Student: How does a binder grip a surface crowded with aspartates and glutamates, whose charges are costly to pull away from water, with only a few hydrophobic side chains among them? That is the problem at this site on a bacterial galactosyldiacylglycerol synthase.

The target sequence, possibly one domain of the protein: MKSLHDKSSGELIGEINEKQIQFLIDKLVEEDSTDQDYYINQDQLEQFEKNEGDKTLLQMLKDALGTNDDMDIVWTKS

The starting 73-residue minibinder: NNNGDGDAERRRRMLIMRLTIFISQLIAKLRALQRALAASSSLVTRADLQRKIMLTQREIAHNRKKLARVKAQ

In silico complex, binder last:
């Protein structure tokens, strides 16, 4: 499990499991190791929804992004 | 410990390849958005497309920085 946070506000977005982490790694072309400065925007979320991604993860990200265009997220090992 | 270096190097090269392909796909998306903007006359639609272009450019910039970091390892 990892804890997702908005980098700017420090606000907790939620907890994500290994399947959800792997989804983000695959779709964002990231690595689950050291650098957690990941970029998410409204257009990416729209694309993930079209591809029937993980609904719980996508809702969590949508709630956190709100009406903003984008955000940087970080996650930490839990 | 040298045994771990071989696995890490393979993952690094695979990541470089995946990022290169992903950036190419993002550039193709950017070009499609620019074509859509050129074809649009609606002010609301044009503003939305301009925002999506900006966001796609930010995504490309993020991934280019990550690619440069991975190459420098």
């Amino acid at each position: 499990m990892k804890s997702l946070h908005d980098k700017s506000s420090g606000e907790l977005i939620g907890e994500i499991n290994e399947k959800q982490i792997q989804f983000l790694i695959d779709k964002l072309v990231e690595e689950d190791s050291t650098d957690q400065d990941y970029y998410i925007n409204q257009d990416q979320l729209e694309q993930f929804e079209k591809n029937e991604g993980d609904k719980t993860l996508l809702q969590m990200l949508k709630d956190a992004l709100g009406t903003n265009d984008d955000m940087d997220i970080v996650w930490t090992k839990s | 410990n040298n045994n771990g270096d071989g696995d890490a190097e393979r993952r690094r090269r695979m990541l470089i390849m995946r990022l290169t392909i992903f950036i190419s796909q993002l550039i193709a998306k950017l070009r499609a958005l620019q074509r859509a903007l050129a074809a649009s006359s609606s002010l609301v639609t044009r503003a939305d497309l301009q925002r999506k272009i900006m966001l796609t450019q930010r995504e490309i910039a993020h991934n280019r920085k990550k690619l440069a970091r991975v190459k420098a390892q």

Tutor: The binder approaches it with two helices. All the structures and outcomes here are computational predictions, untested by experiment. Each candidate is compared with the parent, the best design up to that point.

Student: What does R18L do?

Tutor: Arg18, in the binder's first helix, hydrogen-bonds to the backbone of target Ile25 and rests against Val29. The replacement is expected to reduce affinity. No reliable binding pose emerges, perhaps because leucine's side chain cannot supply that hydrogen bond.

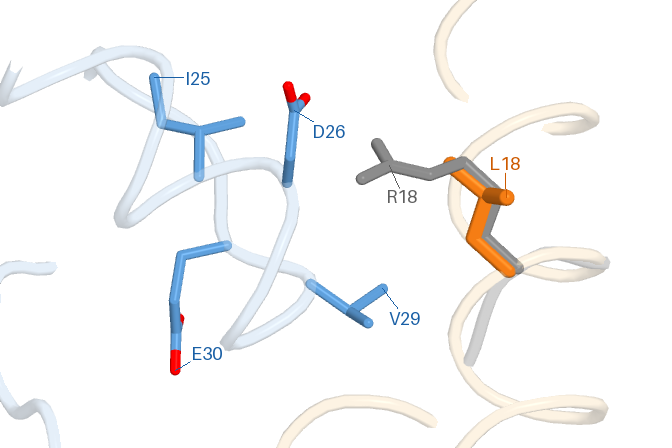
R18L laid onto the parent's pose, with the old side chain gray, the new one orange, and target Ile25, Asp26, Val29 and Glu30 blue. These views use one predicted model apiece and draw its polar contacts as dashes; the discussion ignores those that don't recur across predictions.

Student: And F22E, a turn further along?

Tutor: Binder Phe22 also lies against target Val29. Glutamate is predicted to destabilize the complex, and the binder's placement becomes uncertain. A charge is probably a poor cover for valine's methyl groups.

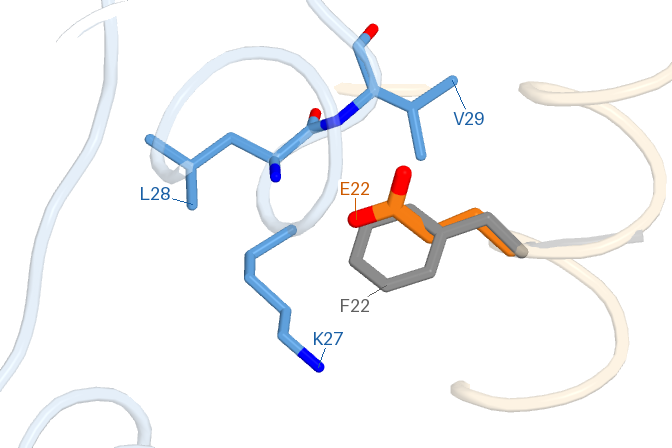
F22E on the parent's pose, beside target Lys27, Leu28 and Val29.

Student: In the binder's second helix, His62 sits against target Tyr39. What about H62W?

Tutor: Tryptophan is expected to reduce affinity. There is no dependable pose to inspect, but its double ring may be too bulky here.

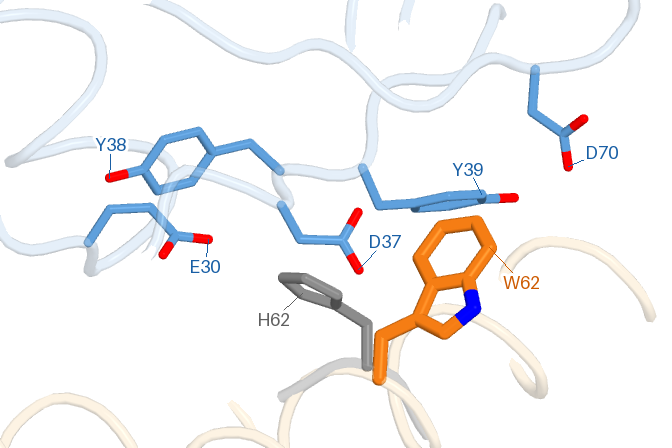
H62W on the parent's pose, near target Asp37, Tyr38 and Tyr39.

Student: Binder Arg69 has no steady partner on the target. Does R69N matter?

Tutor: It is predicted to destabilize the complex, leaving the binding mode unresolved. Direct contacts don't explain this, though losing positive charge near an acidic target could contribute.

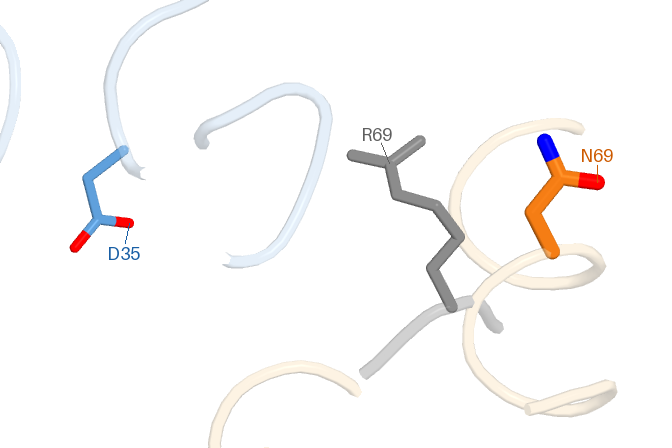
R69N with target Asp35.

Student: What happens with L55E, also in the second helix?

Tutor: Binder Leu55 nestles against target Asn41 and Asp69, with a backbone hydrogen bond to Asn41. Glutamate is expected to reduce affinity, and no convincing arrangement of the two chains appears. A carboxylate would plausibly be repelled by Asp69 while giving up leucine's nonpolar packing.

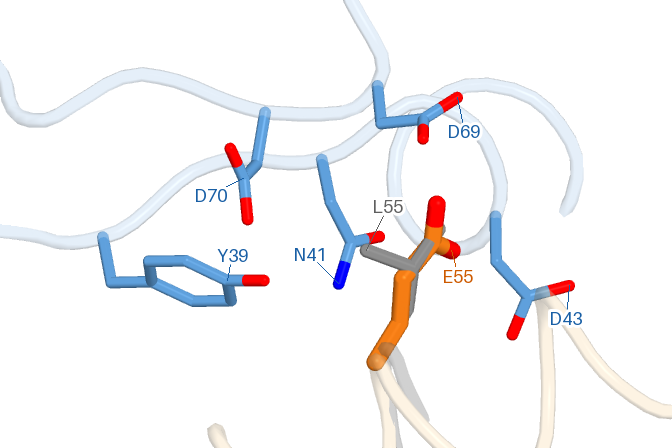
L55E on the parent's pose, among target Asn41, Asp43, Asp69 and Asp70.

Student: Back at binder Arg18, what does R18P give?

Tutor: It takes away the arginine that reaches target Ile25 and Val29, and is predicted to destabilize the complex. The pose is again doubtful. Like leucine, proline lacks a side-chain hydrogen-bond donor, and it may also distort the helix.

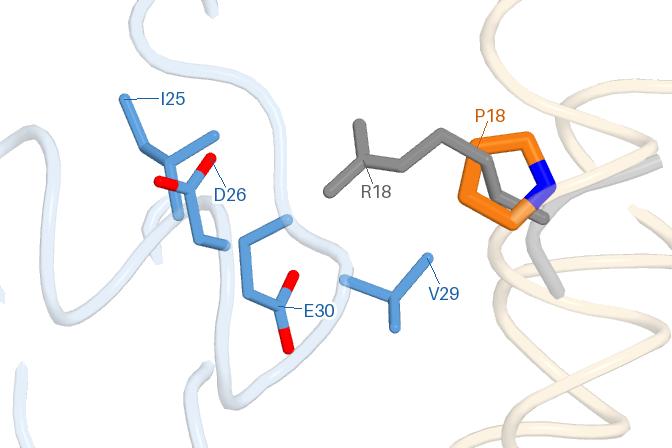
R18P on the parent's pose, near target Ile25, Asp26 and Val29.

Student: Binder Lys66 lies along target Glu30 and forms a salt bridge with it. How does K66R fare?

Tutor: This candidate is expected to reduce affinity, and it cannot be placed with confidence. Since the charge is unchanged, arginine's broader tip may be the difficulty. The starting design is still the parent.

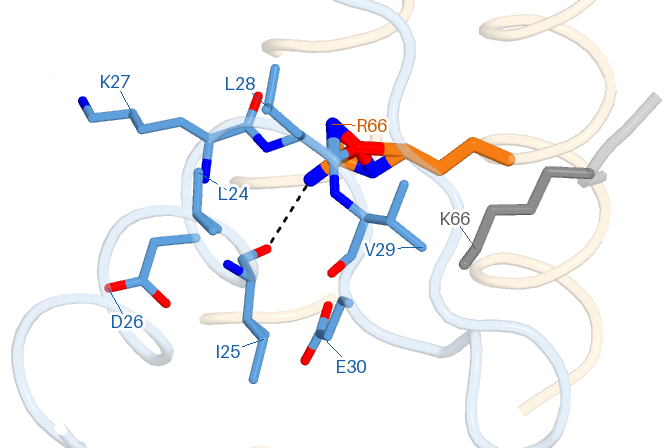
K66R with the target stretch from Leu24 to Glu30.

Student: How about L19K, in the first helix?

Tutor: Binder Leu19 touches target Val29. Lysine is predicted to stabilize the complex, so this candidate becomes the parent. Lys19 still lies against Val29, but also hydrogen-bonds to its backbone and forms a salt bridge with target Glu30. Elsewhere, binder Lys66 gains a hydrogen bond to the backbone of target Asp37. Lysine seems to suit this loop because its hydrocarbon stem covers the valine while its amino group reaches polar partners.

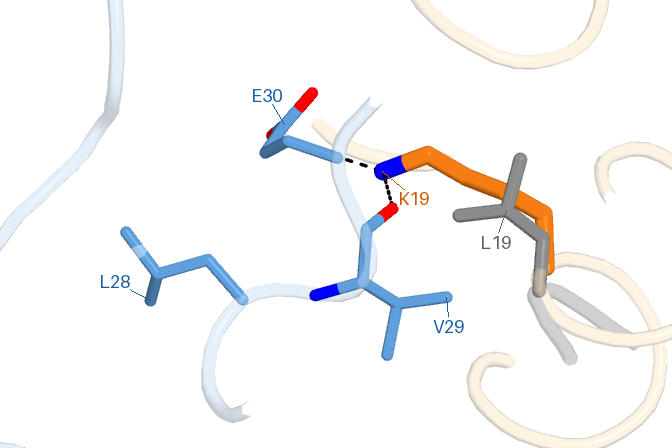
L19K beside target Leu28, Val29 and Glu30.

Student: What does E59Q do on top of that?

Tutor: Glu59, in the binder's second helix, contacts target Tyr39 and Gln44 and hydrogen-bonds to the latter. The replacement is expected to enhance affinity and is carried forward with L19K. Gln59 keeps both neighbors but loses the hydrogen bond, while binder Arg51 comes against target Gln42. Shedding a negative charge opposite an acidic surface probably outweighs the lost bond.

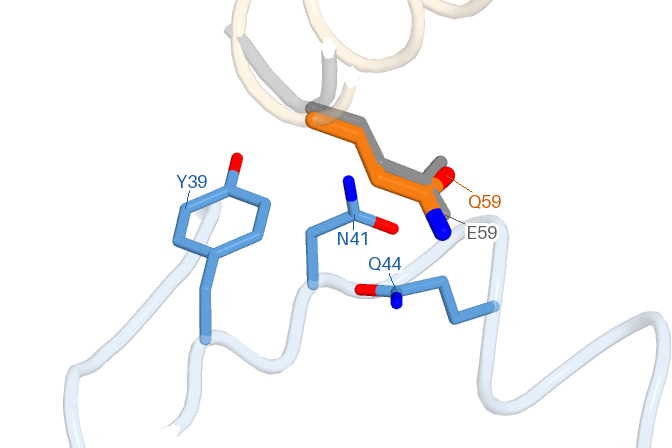
E59Q with target Tyr39, Asn41 and Gln44.

Student: And F22K, where the binder's ring meets target Val29?

Tutor: That is predicted to destabilize the complex greatly, with no trustworthy pose. Both charge signs have now fared poorly here, which suggests that this position needs a nonpolar side chain.

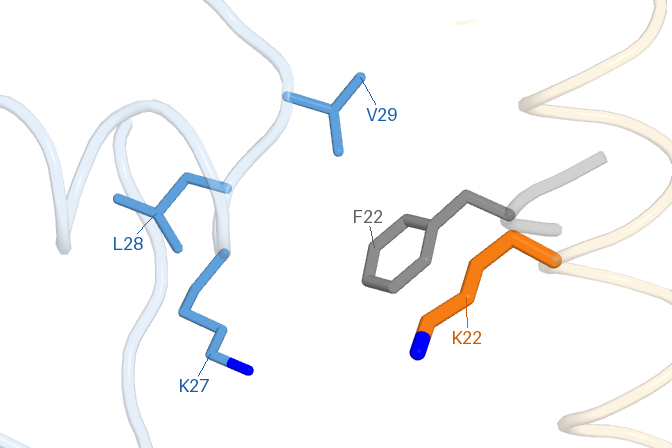
F22K near target Lys27, Leu28 and Val29.

Student: Then what about F22L, at the same contact?

Tutor: Predicted affinity is about unchanged, and the parent keeps Phe22. Leucine still covers target Val29, and binder Leu15 now touches that valine too, while binder Lys66 loses its packing against target Asp37. Hydrophobic character appears to matter more than an aromatic ring.

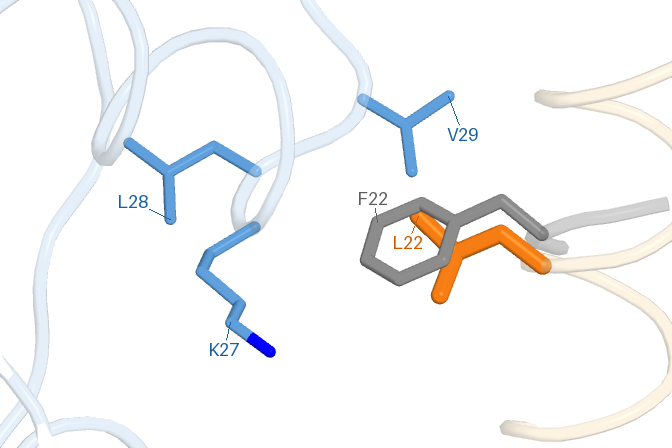
F22L near target Lys27, Leu28 and Val29.

Student: How does L55K compare with the parent?

Tutor: It replaces the binder leucine lying against target Asn41 and Asp69, and is expected to reduce affinity sharply. The binder finds no well-defined position. Acidic neighbors might seem to invite lysine, but with glutamate also disfavored, the likelier requirement is uncharged, close packing.

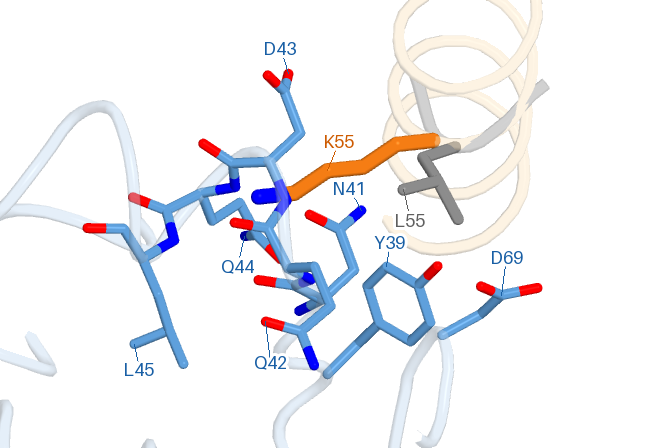
L55K on the parent's pose, among target Tyr39, Asn41, Asp43 and Asp69.

Student: What about R58M, one turn along that helix?

Tutor: Binder Arg58 leans on target Tyr39 and makes a salt bridge with Asp70. Methionine is predicted to destabilize the complex. It only grazes those two residues, and binder Arg51 loses its contact with target Gln42. The missing charge pair is the probable cost.

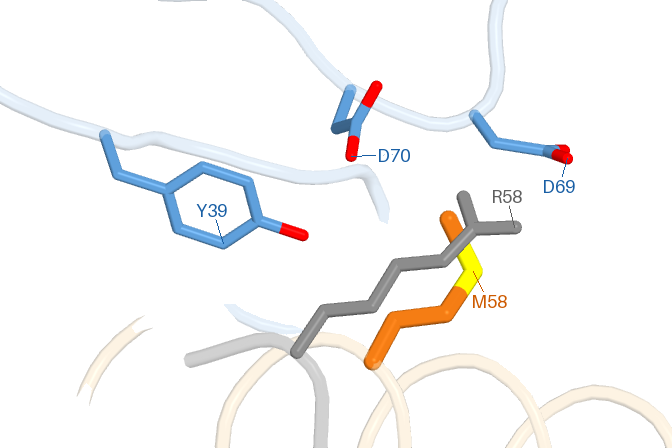
R58M with target Tyr39, Asp69 and Asp70.

Student: Binder Lys19 engages target Val29 and Glu30. What follows from K19V?

Tutor: The expected result is reduced affinity. Valine scarcely reaches Val29 and makes neither the hydrogen bond nor the salt bridge. Binder Lys66 also leaves target Asp37 and hydrogen-bonds to the backbone of Val29. Since both valine and leucine trail lysine, reach and a charged tip seem to count here.

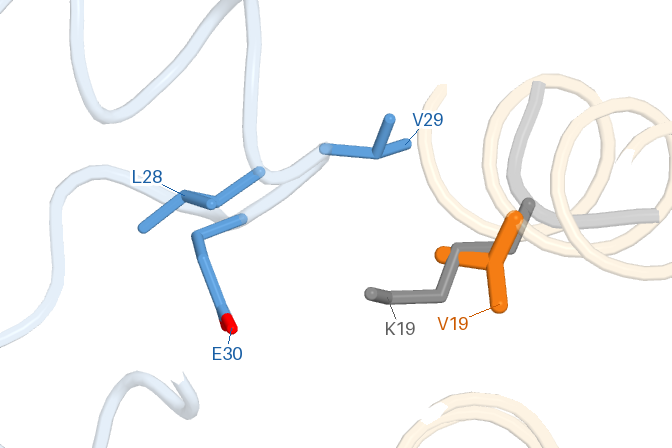
K19V beside target Leu28, Val29 and Glu30.

Student: And L15R, earlier in the first helix?

Tutor: In the current parent, binder Leu15 rests on target Glu31. Arginine is predicted to destabilize the complex. It touches the same glutamate without forming a salt bridge, so the contacts offer no clear explanation.

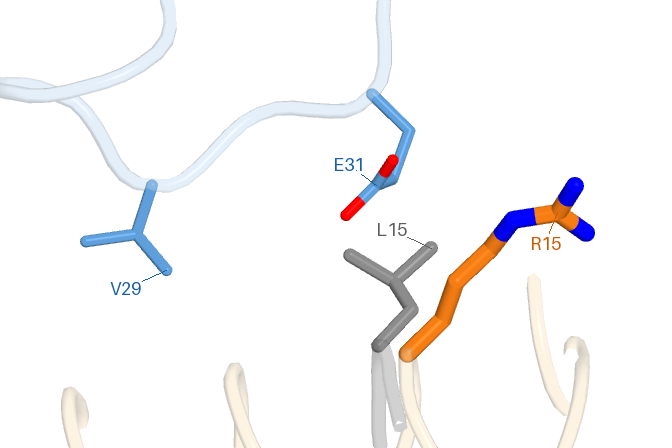
L15R with target Val29 and Glu31.

Student: What does H62F do to the binder histidine that sits against target Tyr39?

Tutor: This replacement is expected to enhance affinity greatly, and it joins L19K + E59Q in the parent. Phe62 contacts both Tyr38 and Tyr39 on the target's strand. Binder Lys66 gains a hydrogen bond to target Gln36, though it gives up packing against Asp37. A single nonpolar ring plausibly fits the tyrosines better than the more polar histidine or the larger tryptophan.

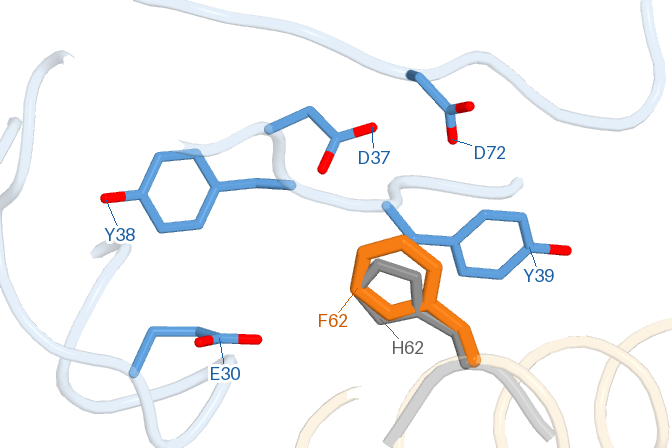
H62F among target Glu30, Asp37, Tyr38 and Tyr39.

Student: What about N63F, next door?

Tutor: Binder Asn63 only brushes target Leu28 and Glu30. Phenylalanine here is predicted to destabilize the complex severely. The ring does reach Leu28, binder Arg58 gains contact with target Tyr39, and binder Lys66 pairs with target Asp37. However, binder Lys19 stops packing against target Val29, and the hydrogen bonds from binder Leu55 to target Asn41 and from binder Lys66 to target Gln36 disappear. The added bulk may push the helices out of their seating.

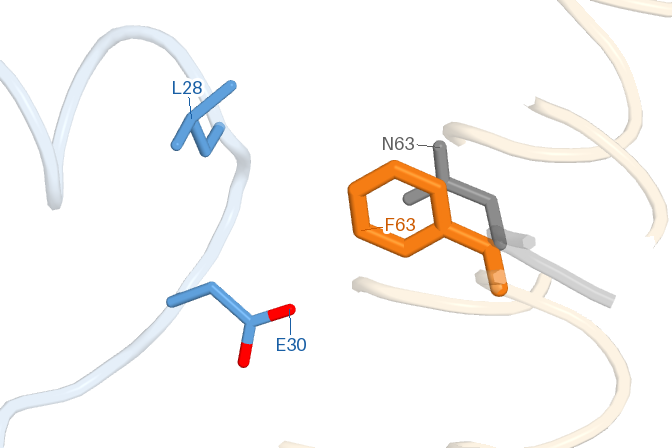
N63F beside target Leu28 and Glu30.

Student: How does K29H turn out?

Tutor: Lys29, in the binder's first helix, forms a salt bridge with target Asp43. Histidine is expected to reduce affinity by a wide margin. It makes a hydrogen bond to Asp43 in place of the salt bridge. Binder Gln59 loses contact with target Gln44, although binder Arg58 gains one with target Tyr39. Shorter and mostly neutral, histidine is probably a poorer partner for the carboxylate.

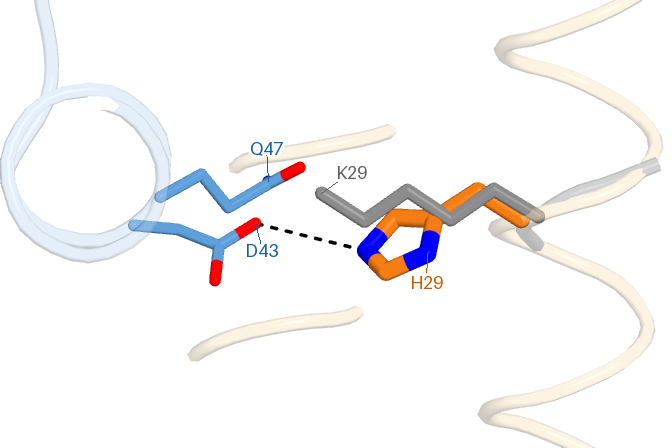
K29H with target Asp43 and Gln47.

Student: Which design comes out best overall?

Tutor: The one carrying L19K + E59Q + H62F. Its interface is modelled with confidence, and together these replacements are expected to enhance affinity greatly over the start.

Its sequence: NNNGDGDAERRRRMLIMRKTIFISQLIAKLRALQRALAASSSLVTRADLQRKIMLTQRQIAFNRKKLARVKAQ

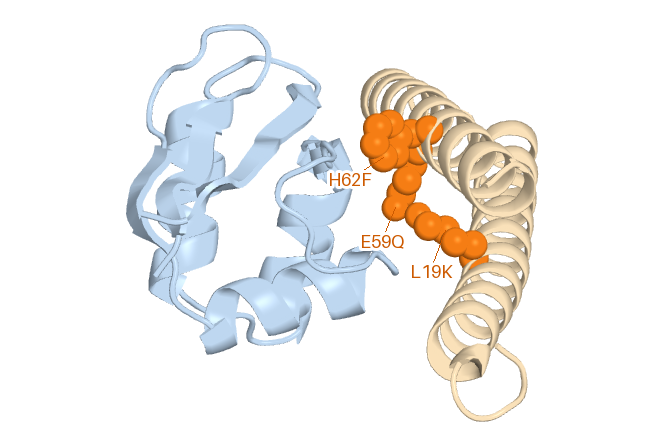
The whole final complex, with the target pale blue, the binder pale orange, and the side chains of L19K + E59Q + H62F as orange spheres.

Student: So what does this target want from a binder?

Tutor: The predictions favor uncharged packing supported by well-placed positive charges. On the binder, that means phenylalanine at 62 against target Tyr38 and Tyr39, phenylalanine or leucine at 22 over Val29, leucine at 55 beside Asn41 and Asp69, and neutral glutamine at 59 by Tyr39 and Gln44.

For the charges, they favor binder lysines at 19 and 66 for target Glu30, lysine at 29 for Asp43, arginine at 58 for Asp70, and arginine at 18 alongside Val29. Binder Lys52 also pairs with target Glu46, though no candidate tests it.

They disfavor either charge at binder positions 22 and 55, oversized rings such as tryptophan at 62 or phenylalanine at 63, and loss of the basic side chains at 18, 19, 29, 58 or 69. Positive charge alone is not enough, as arginine at 15 or 66 suggests: the side chain's length and shape also appear to need to suit the site.